Student: How can a binder grip a site where charged side chains mingle with greasy ones across helices and loops? The target is the ATP-binding subunit of a bacterial fructose-amino acid ABC transporter, and the binder is a nanobody.

Target sequence: MMDITHTIDLKNISKEYGGIKVLDNINLYIRKNEFLTLLGPSGCGKTTTLRIIGGFEQPTEGKVIFEGKDITTLPPYERQINTVFQKYALFPHMNVFDNIAFGLKIKKIAKDEIRGRVKEMLRLVNLKGFENRSIDSLSGGQQQRVAIARALVNEPKVLLLDEPLGALDLKLRKDMQTELKNMQKRIGITFIYVTHDQEEALTMSDTIVVMDKGIIQQIGTPVDIYN

Starting nanobody: EVQLLESGGGLVQPGGSLRLSCAASGFISLYLWESWVRQAPGKGPEWVSGIHGNTGNIYYARSVKGRFTISRDNSKNTLYLQMNSLRAEDTAVYYCARILGGPDSSDFEDSIDYRGQGTLVTVSS

A model of the two together, with the target as the first chain:
């Protein structure tokens, strides 16, 4: 069966640390252009699952399939998947432009092309004109948008977001939820979002995966989960 | 720097056909809609058709659906608009543009990135 709507398939994923099983036989498919949220309490396995998808952790058993190809052993830099980590996401000694351009400069992409790409990414995240701002001059929400722009600038097919709103105050968090949802629709790639906050999951997600104690408890739309 | 060059406009009789081309150079983001926007005399811009870079979704305005076909030749980095069954109300300057927002976006006009001079299509008996 060829189903080109799947971006990622997790096949029989298990993970152990020091003999302690943190994931137990996870099976999950994730569709193209979907906002999928892993929801659960601390220690439920949601962050470990996200790290396995990103290539930062290897599963003890099972396979990670990306667009029909087994990528289980590929390192993060060989995957078309980028991760937004709020902590240590930005280089504080670099301005907004240099943060976003970092990976492009390492690839030695032409300076004029880098400028164009960074300009488009800033427009995407509603930070037009911020190129020369220092990171320290930005709000937490603005810093998060810069981190997202940096993760998007090389045009990955999947964006992973690991509890990105946790440090924001309540109003900024709600504004950013709306922006992340709208951003995913504009960009048209798969977002995989990890949170313990039920409101975030219900507000932003196309699909919610409820996890507890290393297993999937429920999968459904926000309507399915609410009821 | 991205450059967009429209061509293929002209004078045509009602019911006729034209094919517009848009040659692009430079970086083309996959996160944008490569689009045709037209502006008739005395009217605002109208988003005629577009293709989204990542999803491949295609948009047509209701006024042209069934008569116009958008396509892209990636090897030539060229966007096309095949216009069939042309009507007098299709008379306009046609622009190749990049649009950030989707069909559901309320900020469509603010997201249009015009790069060329456009090509004039006149439908007249």

Tutor: It has to cover nonpolar surface while leaving polar groups with partners or water. Every gain, loss or lack of change here, like every structure, is computed rather than measured. Numbering is sequential along each chain, with no antibody scheme.

Student: The starting nanobody has no reliable placement on the target, so its contacts are unknown. What does S111A in CDR3 do?

Tutor: Predicted affinity is higher, and this becomes the working design. A111 makes no consistent target contact, so contacts don't explain the gain.

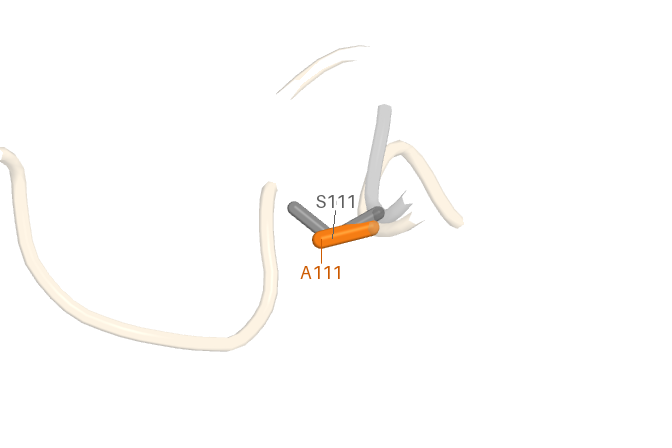
S111A, with the old side chain gray and the new orange; target residues, blue in close-ups, are too distant to appear here. Each close-up shows one of several predicted models, with close polar atoms joined by dashes; a bond that most other predictions lack is treated as absent in the text.

Student: In CDR2, H52 hydrogen-bonds to the backbone of target I187. What about H52N?

Tutor: Predicted affinity is much lower, and the complex is no longer well defined. Asparagine can form hydrogen bonds too, but may lack histidine's reach or shape.

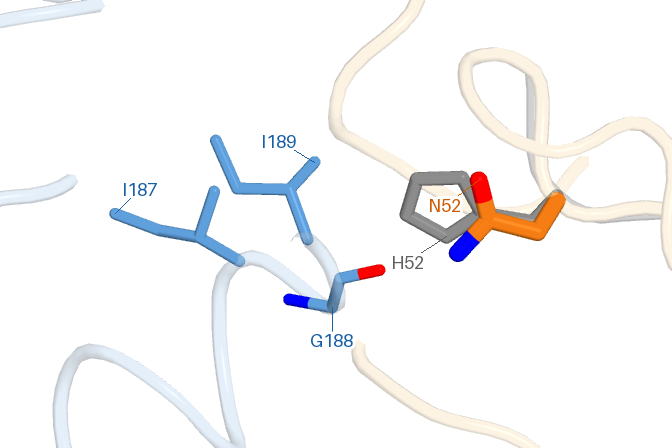
H52N beside target I187, G188 and I189.

Student: I99 in CDR3 has no regular partner on the target. How does I99M fare?

Tutor: It is predicted to be harmful, leaving the placement uncertain. No direct contact accounts for that; perhaps the branched isoleucine supports the loop.

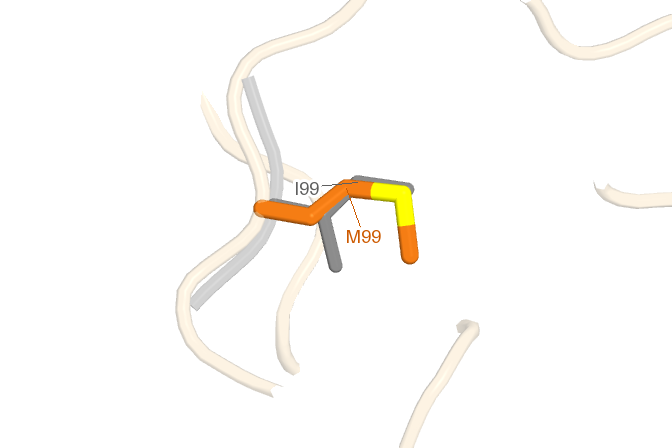
I99M, with no target residue close enough to draw.

Student: F27 in CDR1 lies against target G116, R117 and E120. What happens with F27D?

Tutor: Predicted affinity is far lower, with no convincing bound arrangement. Aspartate probably forfeits the ring's packing while bringing negative charge near target E120.

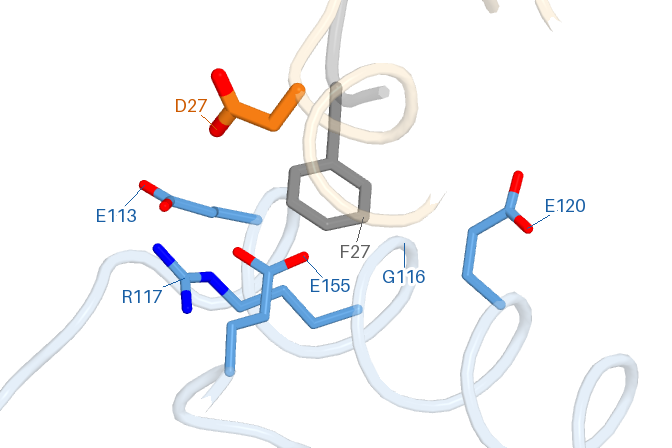
F27D with target E113, G116, R117, E120 and E155.

Student: N54 in CDR2 hydrogen-bonds to the backbone of target E155 and touches target K157 and I189. And N54W?

Tutor: That mutation is predicted to be very harmful. The nanobody has no settled position, possibly because tryptophan cannot fit where the small amide bonds.

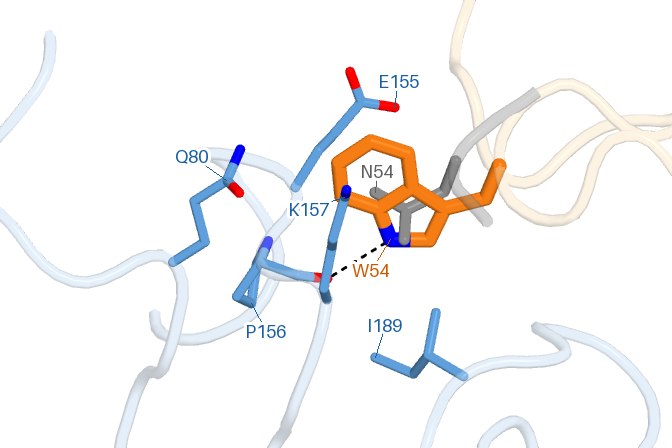
N54W with target Q80, E155, P156, K157 and I189.

Student: What if N54F replaces that same amide?

Tutor: Again predicted affinity is much lower and the placement unclear. Both results suggest that this spot suits a compact polar group better than an aromatic ring.

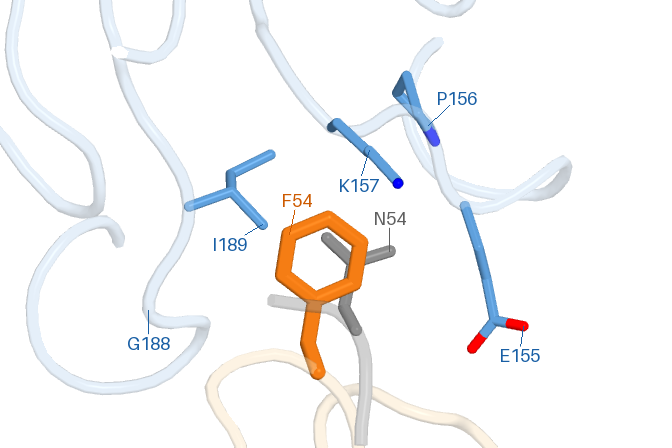
N54F with target E155, P156, K157, G188 and I189.

Student: Back at the ring resting on target G116, R117 and E120, what does F27Q do?

Tutor: It gives far lower predicted affinity and no dependable complex. Glutamine is neutral, so charge alone is unlikely to explain the aspartate result.

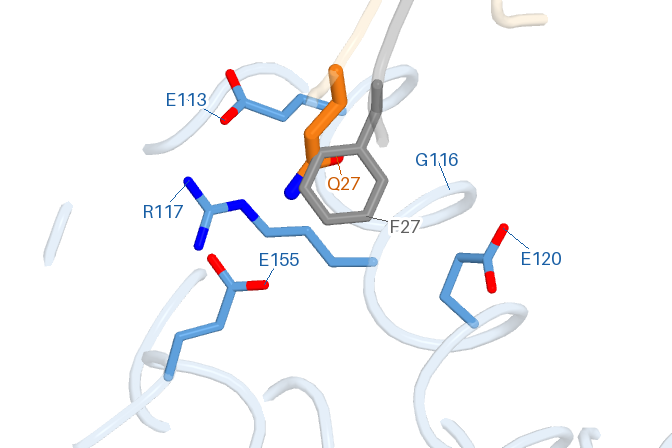
F27Q with target E113, G116, R117, E120 and E155.

Student: And F27T, putting a short, branched side chain against that helix?

Tutor: This too is predicted to be very harmful, with the binding geometry unresolved. The three replacements all remove a broad hydrophobic face, which is probably what matters.

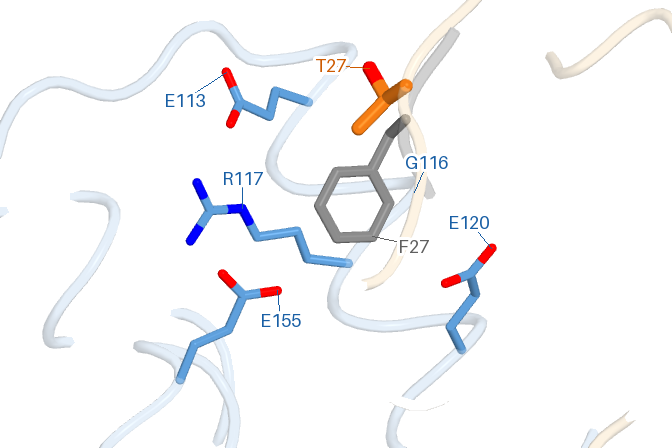
F27T with target E113, G116, R117, E120 and E155.

Student: The nanobody's D113, in CDR3, forms a salt bridge with target R123. What comes of D113I?

Tutor: Predicted affinity is higher, so the working design becomes S111A/D113I. I113 packs against target R123, whose hydrocarbon stem may suit a nonpolar neighbor; exposed salt bridges often contribute little.

Other shifts may also count. F27 gains contact with target E113 and E155. Y31 moves its hydrogen bond from the backbone of target P156 to that of L152 and leaves target I189, while H52 loses its bond to target I187.

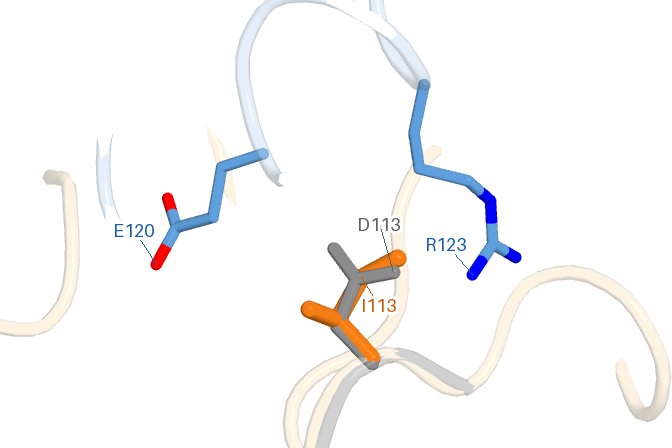
D113I beside target E120 and R123.

Student: I28 in CDR1 only grazes target E120. How about I28T?

Tutor: It is predicted to be helpful and joins the working design. The T28 backbone hydrogen-bonds to target R117, and F27 trades target E155 for G116 and E120. Since the bond uses the backbone, threonine may act by letting the loop settle differently.

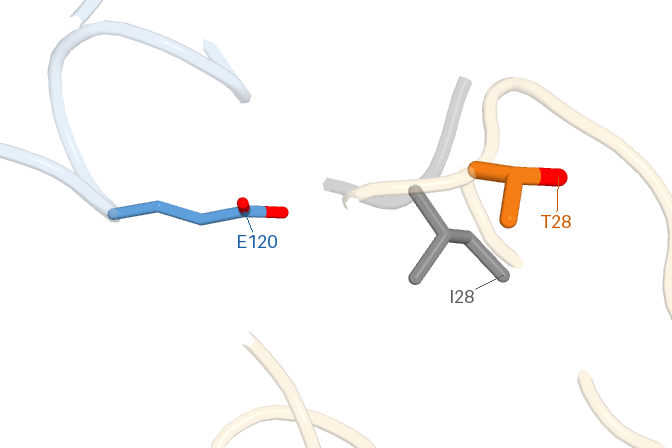
I28T beside target E120.

Student: I112 in CDR3 brushes target R123. What does I112K bring?

Tutor: Much lower predicted affinity, and no trustworthy placement. Lysine may be repelled by the arginine, or isoleucine may be needed to shape CDR3.

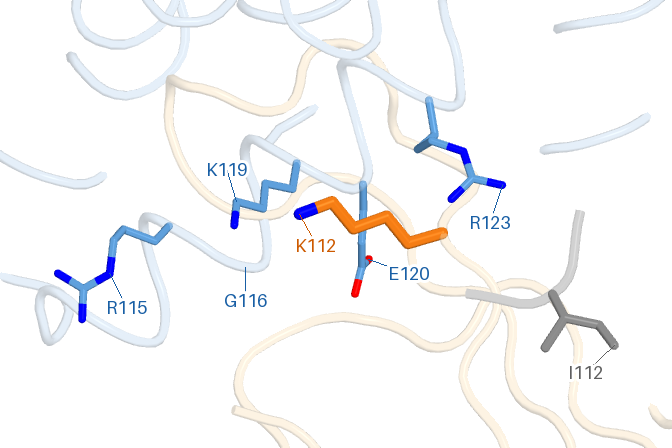
I112K with target R115, G116, K119, E120 and R123.

Student: A111 now lightly touches target R123. What if A111S restores the original serine?

Tutor: It is predicted to be harmless, with no real gain either, so the working design keeps alanine. S111 has no persistent target contact. Alanine's earlier advantage apparently depends on the surrounding sequence.

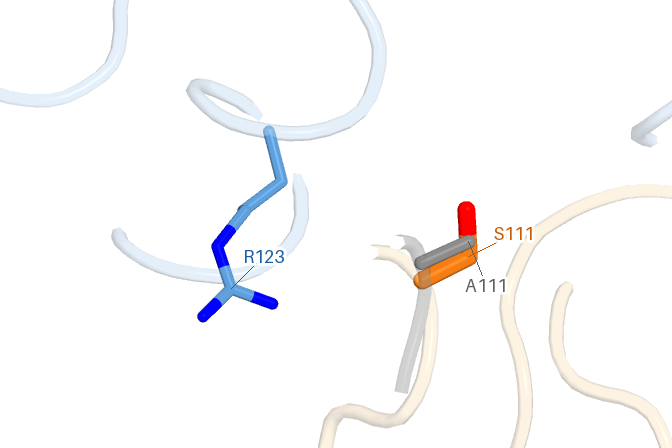
A111S beside target R123.

Student: T28 has that backbone bond to target R117. How does T28Y compare?

Tutor: Its predicted affinity is far lower. The bond disappears, Y28 merely skims target E155, and L30 stops packing on that glutamate, although Y31 gains target L124. The large ring probably displaces CDR1.

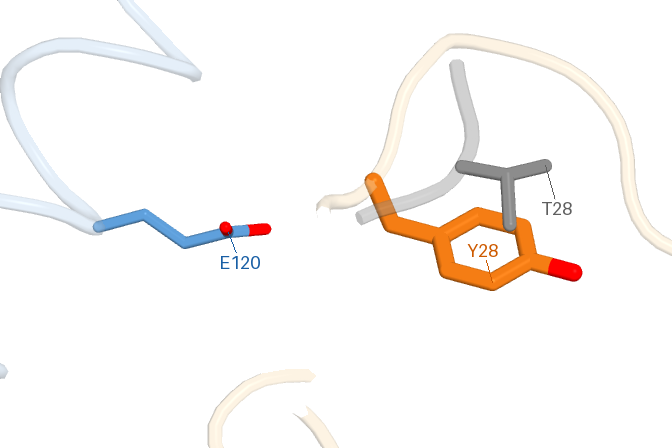
T28Y beside target E120.

Student: Y31 in CDR1 sits against target M121, L152, E155 and I187, and hydrogen-bonds to the L152 backbone. What about Y31M?

Tutor: The mutation is predicted to be very harmful. Methionine keeps the three hydrophobic partners but loses target E155 and the hydrogen bond. F27 leaves target G116 and E120 for E155, and T28 loses its bond, while N54 gains packing on target G188 and I189. Tyrosine's ring and hydroxyl may together hold the loop in position.

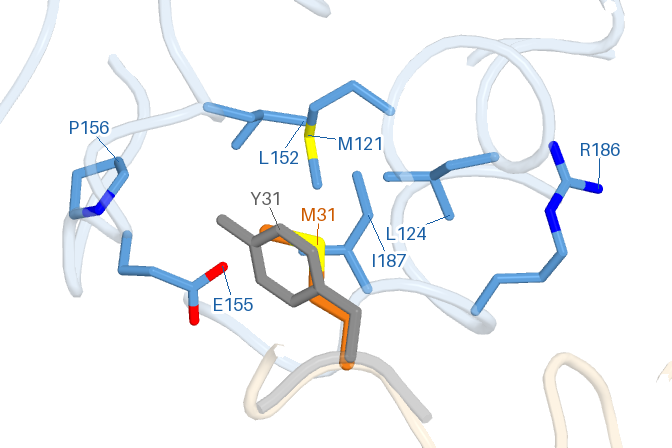
Y31M among target M121, L124, L152, E155, P156, R186 and I187.

Student: Returning to I112 and its faint contact with target R123, what does I112Y do?

Tutor: Predicted affinity is much lower. Y112 makes a backbone hydrogen bond to that arginine, but F27, T28 and L30 lose interactions with target G116, R117 and E155, respectively. Taken with lysine, this points more to a shaping role for isoleucine than to charge alone.

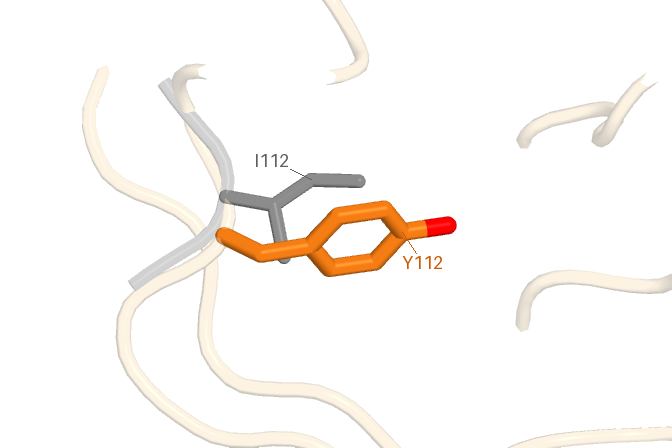
I112Y, with no target residue close enough to draw.

Student: L100 in CDR3 rests on target R123 and L124. And its isomer, in L100I?

Tutor: Predicted affinity is essentially unchanged, and leucine stays. I100 keeps both partners, while Y31 adds contact with target L124 and the nanobody's L32 with target E120. Either branching pattern seems to cover this patch.

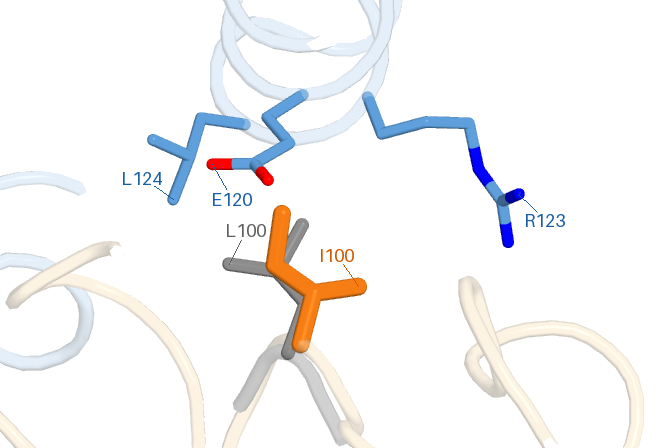
L100I with target E120, R123 and L124.

Student: T55 in CDR2 lies against target G188. What happens when T55S removes its methyl group?

Tutor: This design has far lower predicted affinity. Serine only grazes target N33 and G188. N54 gains target I189, but F27 loses target G116 and E120, and T28 loses its bond. The methyl may help seat the whole nanobody.

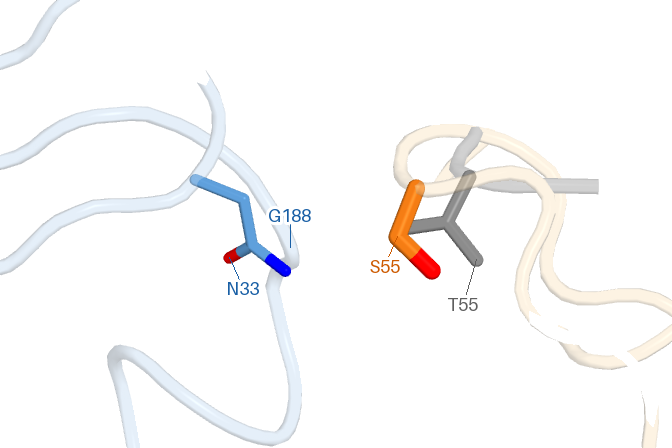
T55S beside target N33 and G188.

Student: Which design comes out best overall?

Tutor: I28T/S111A/D113I, whose predicted affinity is much higher than the starting nanobody's, though confidence in its modelled interface is only moderate.

Final sequence: EVQLLESGGGLVQPGGSLRLSCAASGFTSLYLWESWVRQAPGKGPEWVSGIHGNTGNIYYARSVKGRFTISRDNSKNTLYLQMNSLRAEDTAVYYCARILGGPDSSDFEDAIIYRGQGTLVTVSS

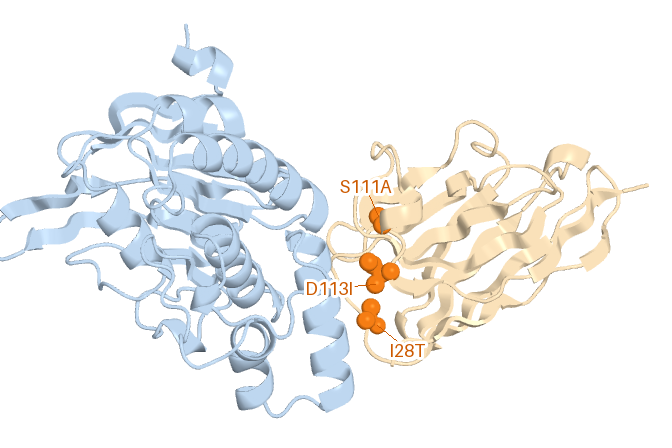
The final complex, with the target pale blue, the nanobody pale orange and the side chains changed by I28T/S111A/D113I as orange spheres.

Student: So what does this target want from a binder?

Tutor: The predictions favor two aromatic residues in CDR1: F27 across the target helix from E113 to E120, and Y31 against target M121, L152 and I187, with a hydrogen bond to the target backbone. Between them, small, polar T28 does better than isoleucine or tyrosine.

In CDR2, they favor H52 and N54, which in the final model hydrogen-bond to the target backbone from R186 to G188, and T55 with its methyl group. In CDR3, they favor aliphatic side chains around target R123: leucine or isoleucine at 100, and isoleucine at 112 and 113. Position 111 ultimately accepts alanine or serine.

They argue against polar replacements at 27, aromatic bulk at 28, 54 or 112, lysine at 112, methionine at 31 or 99, and trimming 52 or 55. The favored binder lays nonpolar surface even against the target's charged side chains, and points well-fitted polar groups at its exposed backbone.